A phenylalanine on one strand of the target, a Rieske domain-containing protein from Bergeyella cardium, offered its aromatic ring to a cluster of nanobody side chains. All structures and binding effects described here were predicted by computer, not measured in a laboratory.

Target sequence: MSCFPKQYINFNLDLNFPSYNSLQHAGNWLYIDIDGSGTKGVIIYNKGTEFKIYDRNAPHLCPDENTTLEVIRDSSGFNKIHCKKDNSEWLLETGEPLKNTQVPPKTYRYTFENNILTVYN

Starting nanobody: QVQLQESGGGLVQAGGSLRLSCVASGRSVSGDMMVWFRQAPGKERKFVAAIKGGNSVYAESVKGRFTISRDNAKNTVHLQMNSLKPEDTAVYYCHSLDLTRGSEYWGKGTQVTVSS

This is the structural model for those sequences.
């Protein structure tokens, strides 16, 4: 999408800190919106075998107040990434499109050493 | 350790049906999220369907045509594929994700070829 914001991603999380501690456990996720996390922040999900770090800007839409991606759990019992603007959905665990989109969310690289998660692009 | 073995692939005419099976060994996978992926030649691996507990989700391209199910007594997951199209041609992989242990496993895949 040509109107997707140019993102600067560079931040660290110390997972020993109480606000981030839950990310040490598989199945948990948090929104992170701090300096270096982009224009709408990110979703960080611990898959167990890896972290998944998703930009909260919808990959297929121009940004506005309704295009911030959110995590939901609906009647299906799965955790999904959801966009209010068009009801697009993705599977949280994989980033795969489920509904109203064919483009996965933008993801970011990371390192994880000494309980410090460093995220960058 | 979990080992996953897919079967049921083959050659089928467009409009036809196939039923894939994925048998797990090593432990029960009834608590895992079980997923089917597919990979067409020269393309990235794509999500097809997942089952977790009694609930299922599907990629948009297969909704209404494919059904994922599991038989916990046989430690087996199935993918019923109806109304097959040439674009469904791919190697289909079974995947188990155990969020409690933080582990995942992949099968070796089974080829599905849909001819026009």
């Amino acid at each position: 999408m040509s109107c997707f914001p140019k993102q600067y991603i560079n931040f660290n999380l110390d997972l020993n800190f109480p606000s981030y501690n839950s990310l040490q456990h598989a199945g948990n996720w948090l929104y992170i919106d701090i300096d270096g996390s982009g224009t709408k922040g990110v979703i960080i999900y611990n898959k167990g075998t890896e972290f998944k770090i998703y930009d909260r800007n919808a990959p297929h839409l121009c940004p506005d107040e309704n295009t911030t991606l959110e995590v939901i759990r609906d009647s299906s019992g799965f955790n999904k990434i959801h966009c209010k603007k068009d009801n697009s959905e993705w599977l949280l665990e994989t980033g795969e499109p489920l509904k109203n989109t064919q483009v996965p969310p933008k993801t970011y690289r990371y390192t994880f050493e000494n309980n410090i998660l460093t995220v960058y692009n | 350790q979990v080992q996953l073995q897919e079967s049921g692939g083959g050659l089928v005419q467009a409009g036809g049906s196939l039923r894939l099976s994925c048998v797990a060994s090593g432990r029960s996978v009834s608590g895992d999220m079980m997923v089917w992926f597919r990979q067409a030649p020269g393309k990235e691996r794509k999500f097809v369907a997942a089952i977790k507990g009694g609930n299922s989700v599907y990629a948009e391209s297969v909704k209404g045509r494919f059904t994922i199910s599991r038989d916990n007594a046989k430690n087996t997951v199935h993918l019923q594929m109806n109304s097959l199209k040439p674009e469904d041609t791919a190697v289909y992989y079974c995947h188990s994700l155990d969020l409690t242990r933080g582990s995942e496993y992949w099968g070796k895949g089974t080829q599905v070829t849909v001819s026009s």

Numbering runs sequentially along each chain rather than following an antibody scheme. Initially, the nanobody's Met33, Ala50, Lys52 and Val57 surrounded that ring, target Phe78. Framework Phe47 lay against target Leu91, Glu96 and Leu98, while Glu104 in CDR3 formed a salt bridge with target Lys47. Each variant was built on and compared with the incumbent, the best design so far.

## Variant 1: Ile51Leu

Ile51 in CDR2 only grazed target Phe78. Replacing it with leucine made no appreciable difference in silico, and the starting design remained the incumbent. Leucine was equally peripheral, although the nanobody's Phe47 lost its backbone hydrogen bond to target Glu96.

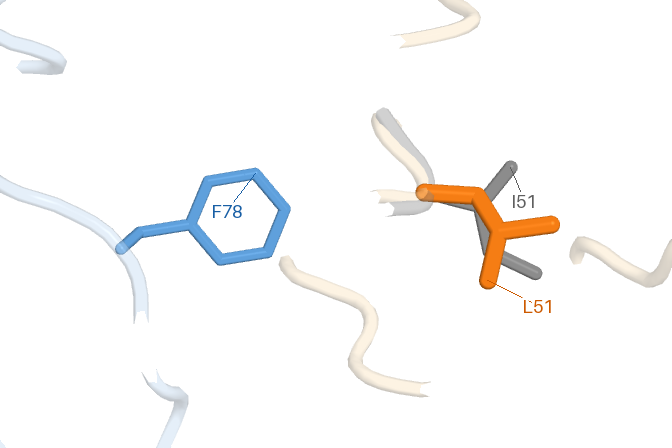
Ile51Leu near target Phe78, with the old side chain gray, the new one orange and target residues blue. Throughout, dashed lines are the polar contacts of just the one model drawn; the text counts only contacts that most of the models share.

## Variant 2: Gly102Met

Gly102 in CDR3 brushed target Ala26, Gly48 and Thr49. The methionine variant underperformed badly in silico and was discarded. It had no reliable pose, so its contacts could not explain the drop.

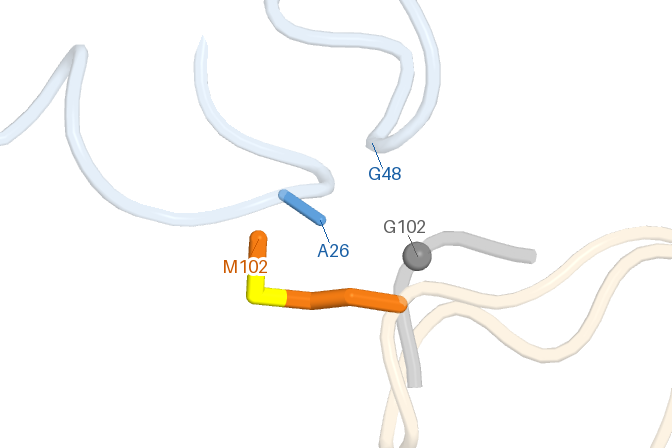
Gly102Met with target Ala26 and Gly48.

## Variant 3: Ala59Val and Leu99Gln

Ala59 in CDR2 had no stable partner, and Leu99 in CDR3 skimmed target Ala26, Gly27, Tyr45, Lys47 and Glu93. This pair outperformed the incumbent in silico and replaced it.

Val59 rested on target Leu98, as Val57 now did, and the nanobody's Glu60 formed a backbone hydrogen bond with that leucine. Gln99 hydrogen-bonded to target Tyr45 and the Lys47 backbone, which leucine's side chain cannot do. Either substitution may have helped, despite Asn55 losing its hydrogen bond to target Ser76.

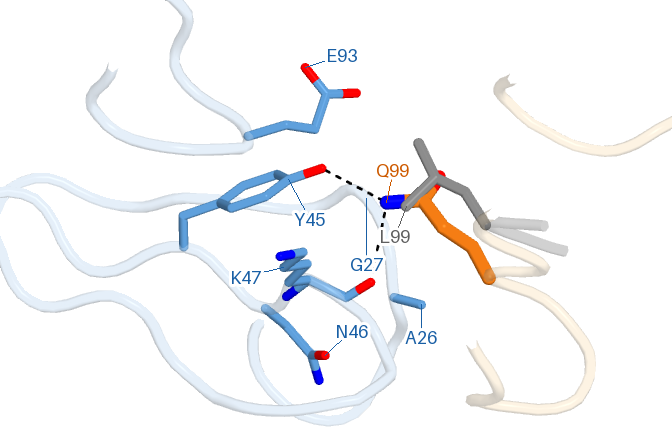
Leu99Gln among target Ala26, Tyr45, Lys47 and Glu93.

## Variant 4: Ser56Asn and Val59Leu

In CDR2, Ser56 lay at the fringe of target Ser76 and Phe78, while Val59 touched target Leu98. The variant performed on a par with the incumbent in silico and was not kept. Asn56 stayed marginal and Leu59 preserved the hydrophobic contact, so the extra size apparently added nothing.

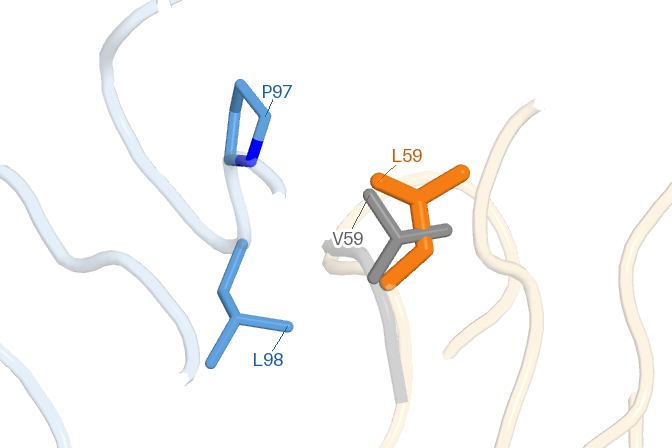
Val59Leu beside target Pro97 and Leu98.

## Variant 5: Lys52Arg and Asn55Asp

Both CDR2 residues leaned on target Phe78, and Asn55 also met target Ser76. In silico, the variant outperformed the incumbent, and both substitutions were carried forward.

Arg52 stayed on the ring and added a salt bridge to target Glu93, plausibly thanks to its longer reach and broad guanidinium group. Asp55 fitted against target Ser76, Gly77 and Phe78. Their separate contributions remained unknown.

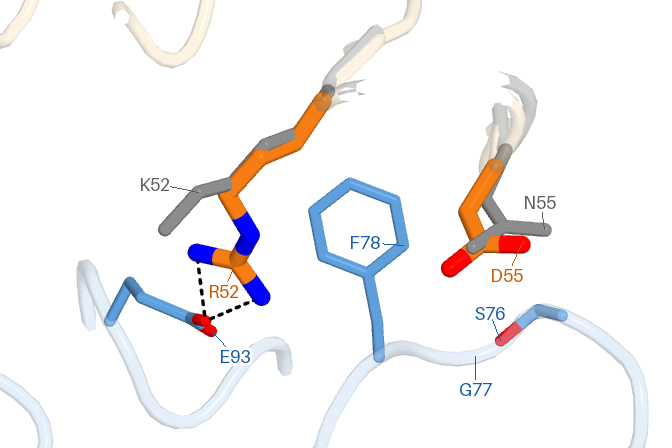
Lys52Arg and Asn55Asp with target Ser76, Gly77, Phe78 and Glu93.

## Variant 6: Ile51Val and Arg52Phe

Ile51 was still peripheral to target Phe78, whereas Arg52 contacted both that ring and target Glu93. The pair underperformed by a wide margin in silico and was dropped. Val51 remained marginal, and Phe52 kept the ring contact without the salt bridge. Losing that bridge was the likeliest cause, even though Leu97 and Gln99 in CDR3 now reached target Glu93.

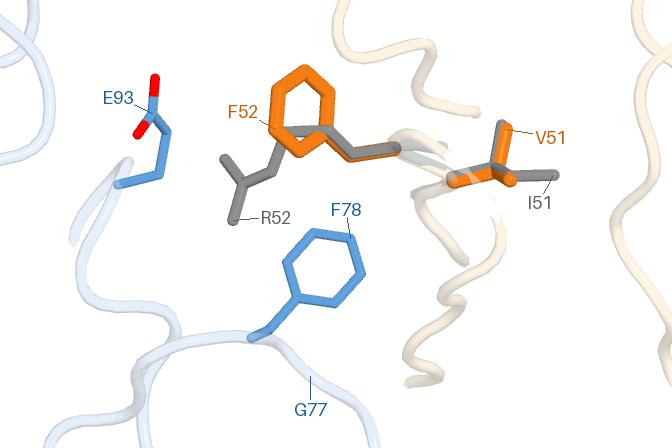
Ile51Val and Arg52Phe near target Phe78 and Glu93.

## Variant 7: Gln99Lys and Ser103Ala

Gln99 hydrogen-bonded to target Tyr45 and the Lys47 backbone, while Ser103 in CDR3 just reached target Thr49. The incumbent stayed, as this variant underperformed in silico. Lys99 made only glancing contacts and Ala103 no steady ones. The missing hydrogen bonds probably mattered, and a positive charge near target Lys47 may also have hurt.

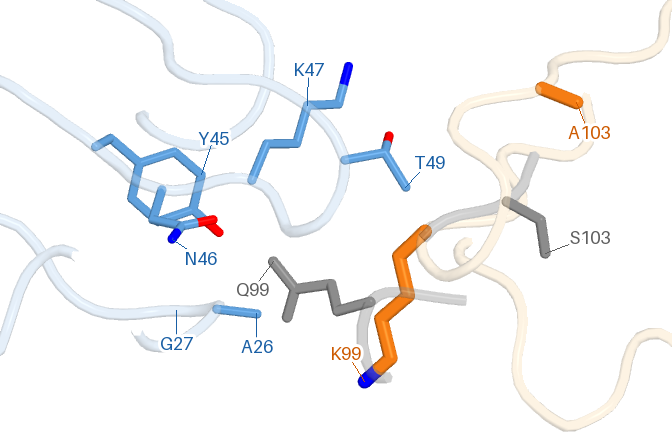
Gln99Lys and Ser103Ala near target Tyr45, Lys47 and Thr49.

## Variant 8: Ala50Gln and Val57Gln

Ala50 and Val57 in CDR2 both sat against target Phe78, with Val57 also touching target Ser76 and Leu98. With glutamine at both positions, the design underperformed severely in silico and was set aside. No dependable pose emerged, but longer, polar side chains may have fitted this hydrophobic patch poorly.

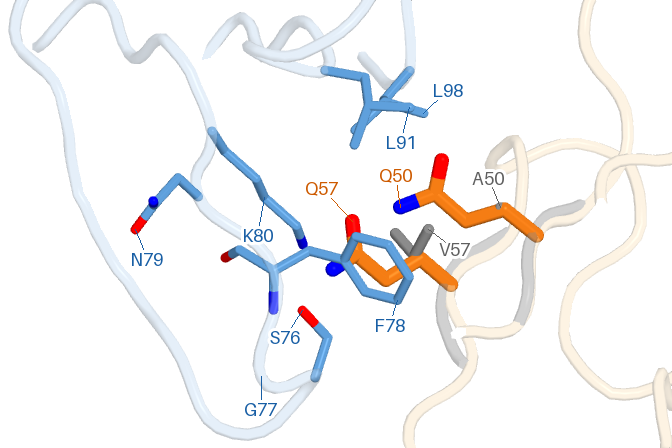
Ala50Gln and Val57Gln, laid onto the earlier design's pose, near target Phe78, Leu91 and Leu98.

## Variant 9: Val57Thr and Ser103Lys

Val57 spanned target Ser76, Phe78 and Leu98, and Ser103 grazed target Thr49. This combination underperformed in silico, leaving the incumbent in place. Thr57 kept the ring contact and hydrogen-bonded to target Lys80, but lost target Ser76 and Leu98. Lys103 stayed peripheral. The new polar bond perhaps failed to repay the lost packing.

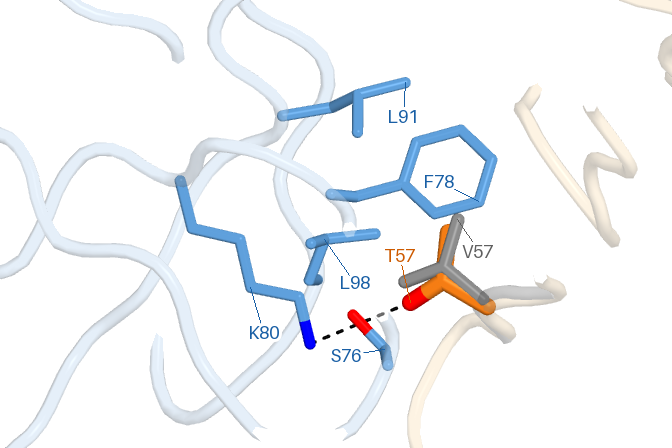
Val57Thr among target Ser76, Phe78, Lys80 and Leu98.

## Variant 10: Gly102His and Glu104Asn

Gly102 skimmed target Gly48 and Thr49, while Glu104 paired with target Lys47 and touched Thr49. In silico the variant underperformed, and neither substitution was retained. His102 settled against target Thr49, but Asn104 had no lasting contact, and the nanobody's Phe47, Ala50 and Leu97 each lost some packing. Removing the salt bridge may have loosened the wider interface.

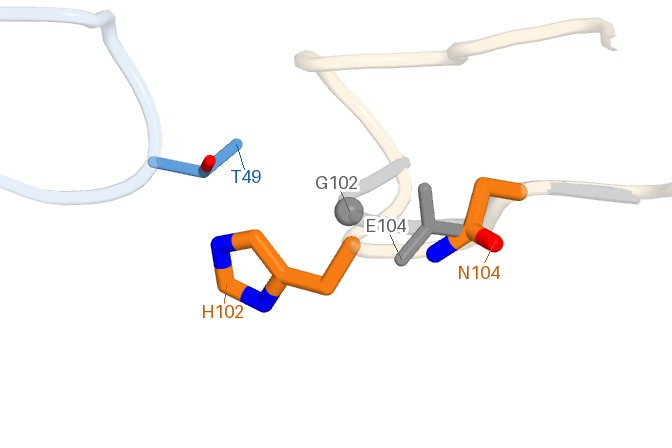
Gly102His and Glu104Asn near target Thr49, with the old binder laid onto the new pose.

## Variant 11: Gly102Tyr

Gly102, having no side chain, made only faint contact with target Gly48 and Thr49. Tyrosine outperformed it in silico, giving a new incumbent.

Tyr102 lay against target Ala26 and Gly48, and Gln99 also gained contact with Ala26. A flat ring probably suited the surface these small residues leave exposed. Bulk alone seemed insufficient, given methionine's earlier showing.

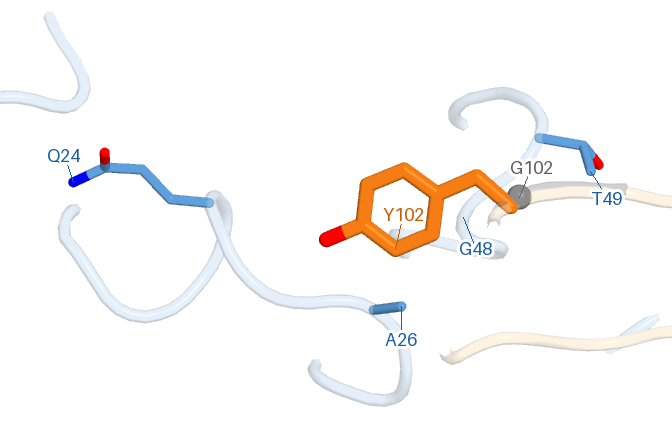
Gly102Tyr with target Gln24, Ala26, Gly48 and Thr49.

## Variant 12: Gln99Leu and Tyr102Asn

Gln99 supplied hydrogen bonds to target Tyr45 and Lys47, and Tyr102 covered target Ala26 and Gly48. The variant heavily underperformed the incumbent in silico and was abandoned. Leu99 merely rested on target Lys47, and Asn102 hardly reached target Thr49. Losing polar anchoring and ring packing together likely explained the fall.

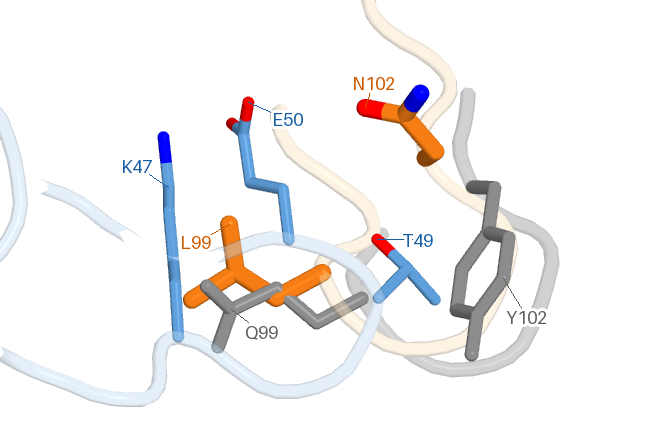
Gln99Leu and Tyr102Asn near target Lys47, Thr49 and Glu50, with the old binder laid onto the new pose.

## Variant 13: Arg52His and Ser103Thr

Arg52 engaged target Phe78 and Glu93, while Ser103 lightly touched target Thr49. These substitutions underperformed sharply in silico, so the incumbent stood. The pose was too uncertain to interpret, though histidine, shorter and usually neutral, would be expected to sustain the salt bridge poorly.

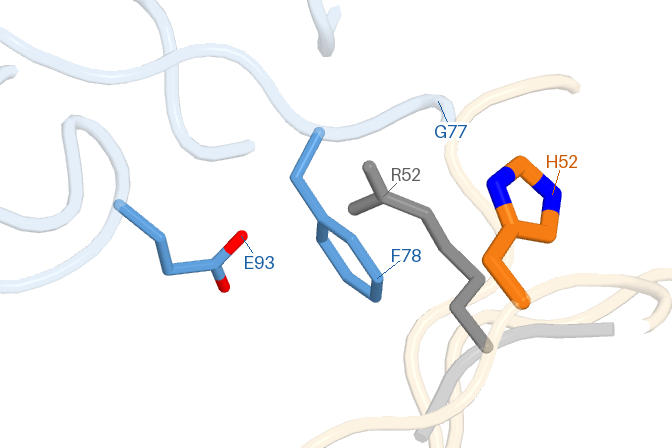
Arg52His near target Gly77, Phe78 and Glu93.

## Variant 14: Asp55His and Tyr102Phe

Asp55 lay along target Ser76, Gly77 and Phe78, and Tyr102 against target Ala26 and Gly48. The result underperformed greatly in silico and was not adopted. His55 kept its neighbours and added a hydrogen bond to the target Ser76 backbone, while Phe102 lost target Ala26. Such modest changes hardly explained the drop, though the missing charge or hydroxyl may have mattered.

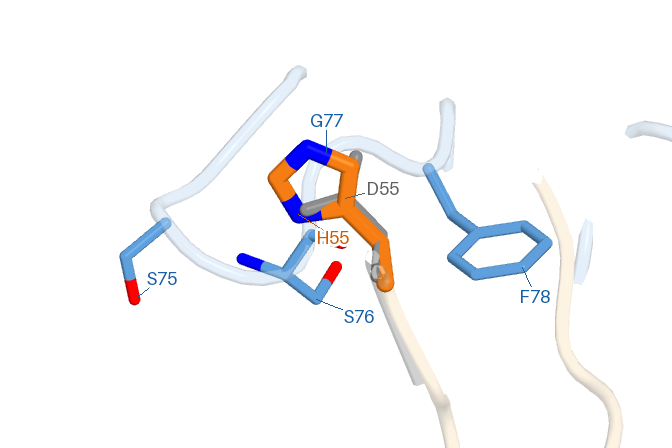
Asp55His beside target Ser76, Gly77 and Phe78.

## Variant 15: Ser56Thr

Ser56 bordered target Ser76 and Phe78. Threonine roughly matched it in silico, and the incumbent was retained. Thr56 was just as marginal, and Val57 lost contact with target Ser76 at no evident cost.

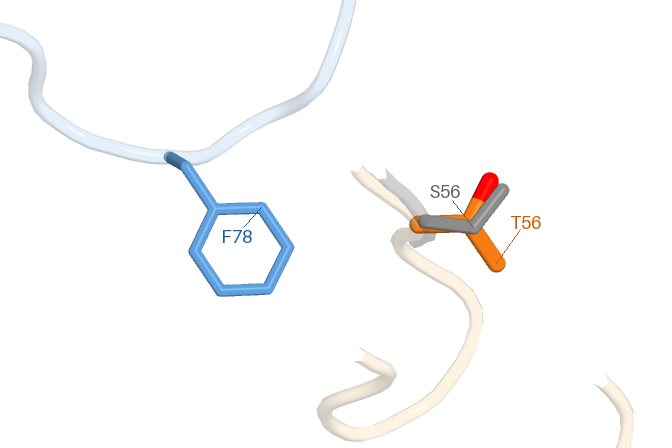
Ser56Thr near target Phe78.

## Variant 16: Asp55Arg and Tyr58Trp

Asp55 followed the target from Ser76 to Phe78, while Tyr58 in CDR2 brushed target Leu98. The variant underperformed in silico and went no further. Arg55 hydrogen-bonded to the target Ser75 backbone and still touched Ser76, but left Gly77 and Phe78. Trp58 remained peripheral. A short or acidic side chain may suit position 55 better.

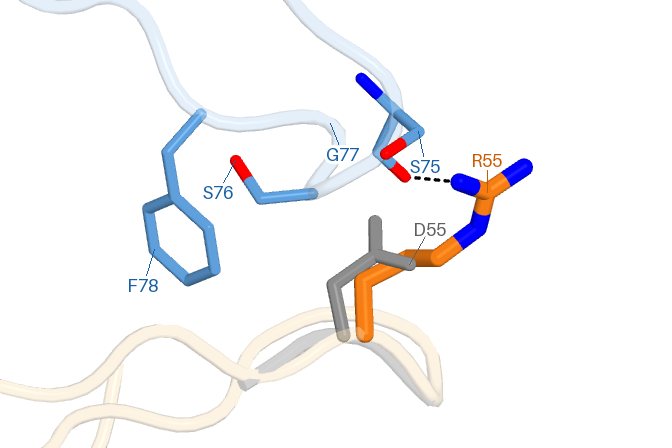
Asp55Arg with target Ser75, Ser76, Gly77 and Phe78.

## Variant 17: Val57His and Tyr58Val

Val57 nestled among target Ser76, Phe78 and Leu98, which Tyr58 only approached at Leu98. In silico, this pair underperformed drastically and was rejected. No trustworthy pose was found, although the outcome resembled the other polar replacements of Val57.

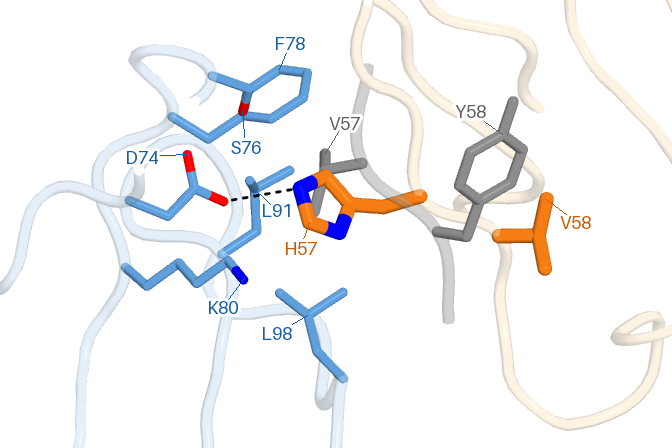
Val57His and Tyr58Val near target Phe78, Lys80 and Leu98.

## What the target wants

Variant 11 was the best design overall, far outperforming the start in silico with a confidently predicted interface. It carried Lys52Arg, Asn55Asp, Ala59Val, Leu99Gln and Gly102Tyr.

Final nanobody: QVQLQESGGGLVQAGGSLRLSCVASGRSVSGDMMVWFRQAPGKERKFVAAIRGGDSVYVESVKGRFTISRDNAKNTVHLQMNSLKPEDTAVYYCHSLDQTRYSEYWGKGTQVTVSS

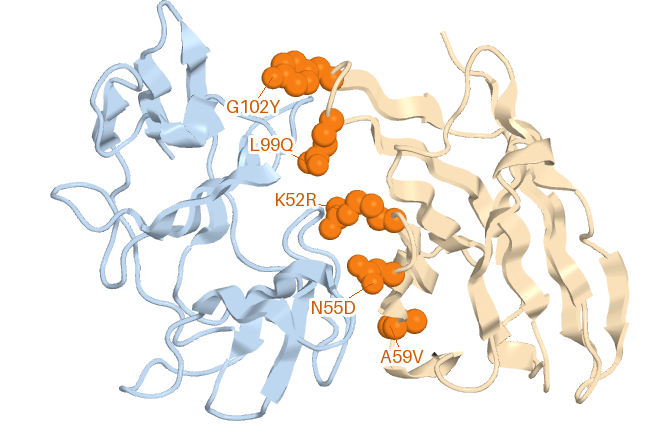
The final complex, with the target pale blue, the binder pale orange and side chains differing from the start as orange spheres.

The predictions favored hydrophobic cover for target Phe78 and Leu98, supplied by the nanobody's Met33, Phe47, Ala50, Val57 and a valine or leucine at 59. Around this core they favored Arg52 opposite target Glu93, a compact Asp55 beside target Gly77, and Glu104 opposite target Lys47. CDR3 did best with Gln99 hydrogen-bonding to target Tyr45 and Lys47, and Tyr102 lying over target Ala26 and Gly48.

Conservative changes at 51 and 56 could be tolerated but brought no predicted gain. Most other substitutions came in pairs, so the lessons about individual positions were tentative. The predictions argued against polar residues at 50 and 57, methionine at 102, larger basic residues at 55, and giving up the salt bridges at 52 and 104 or the hydrogen bonds at 99.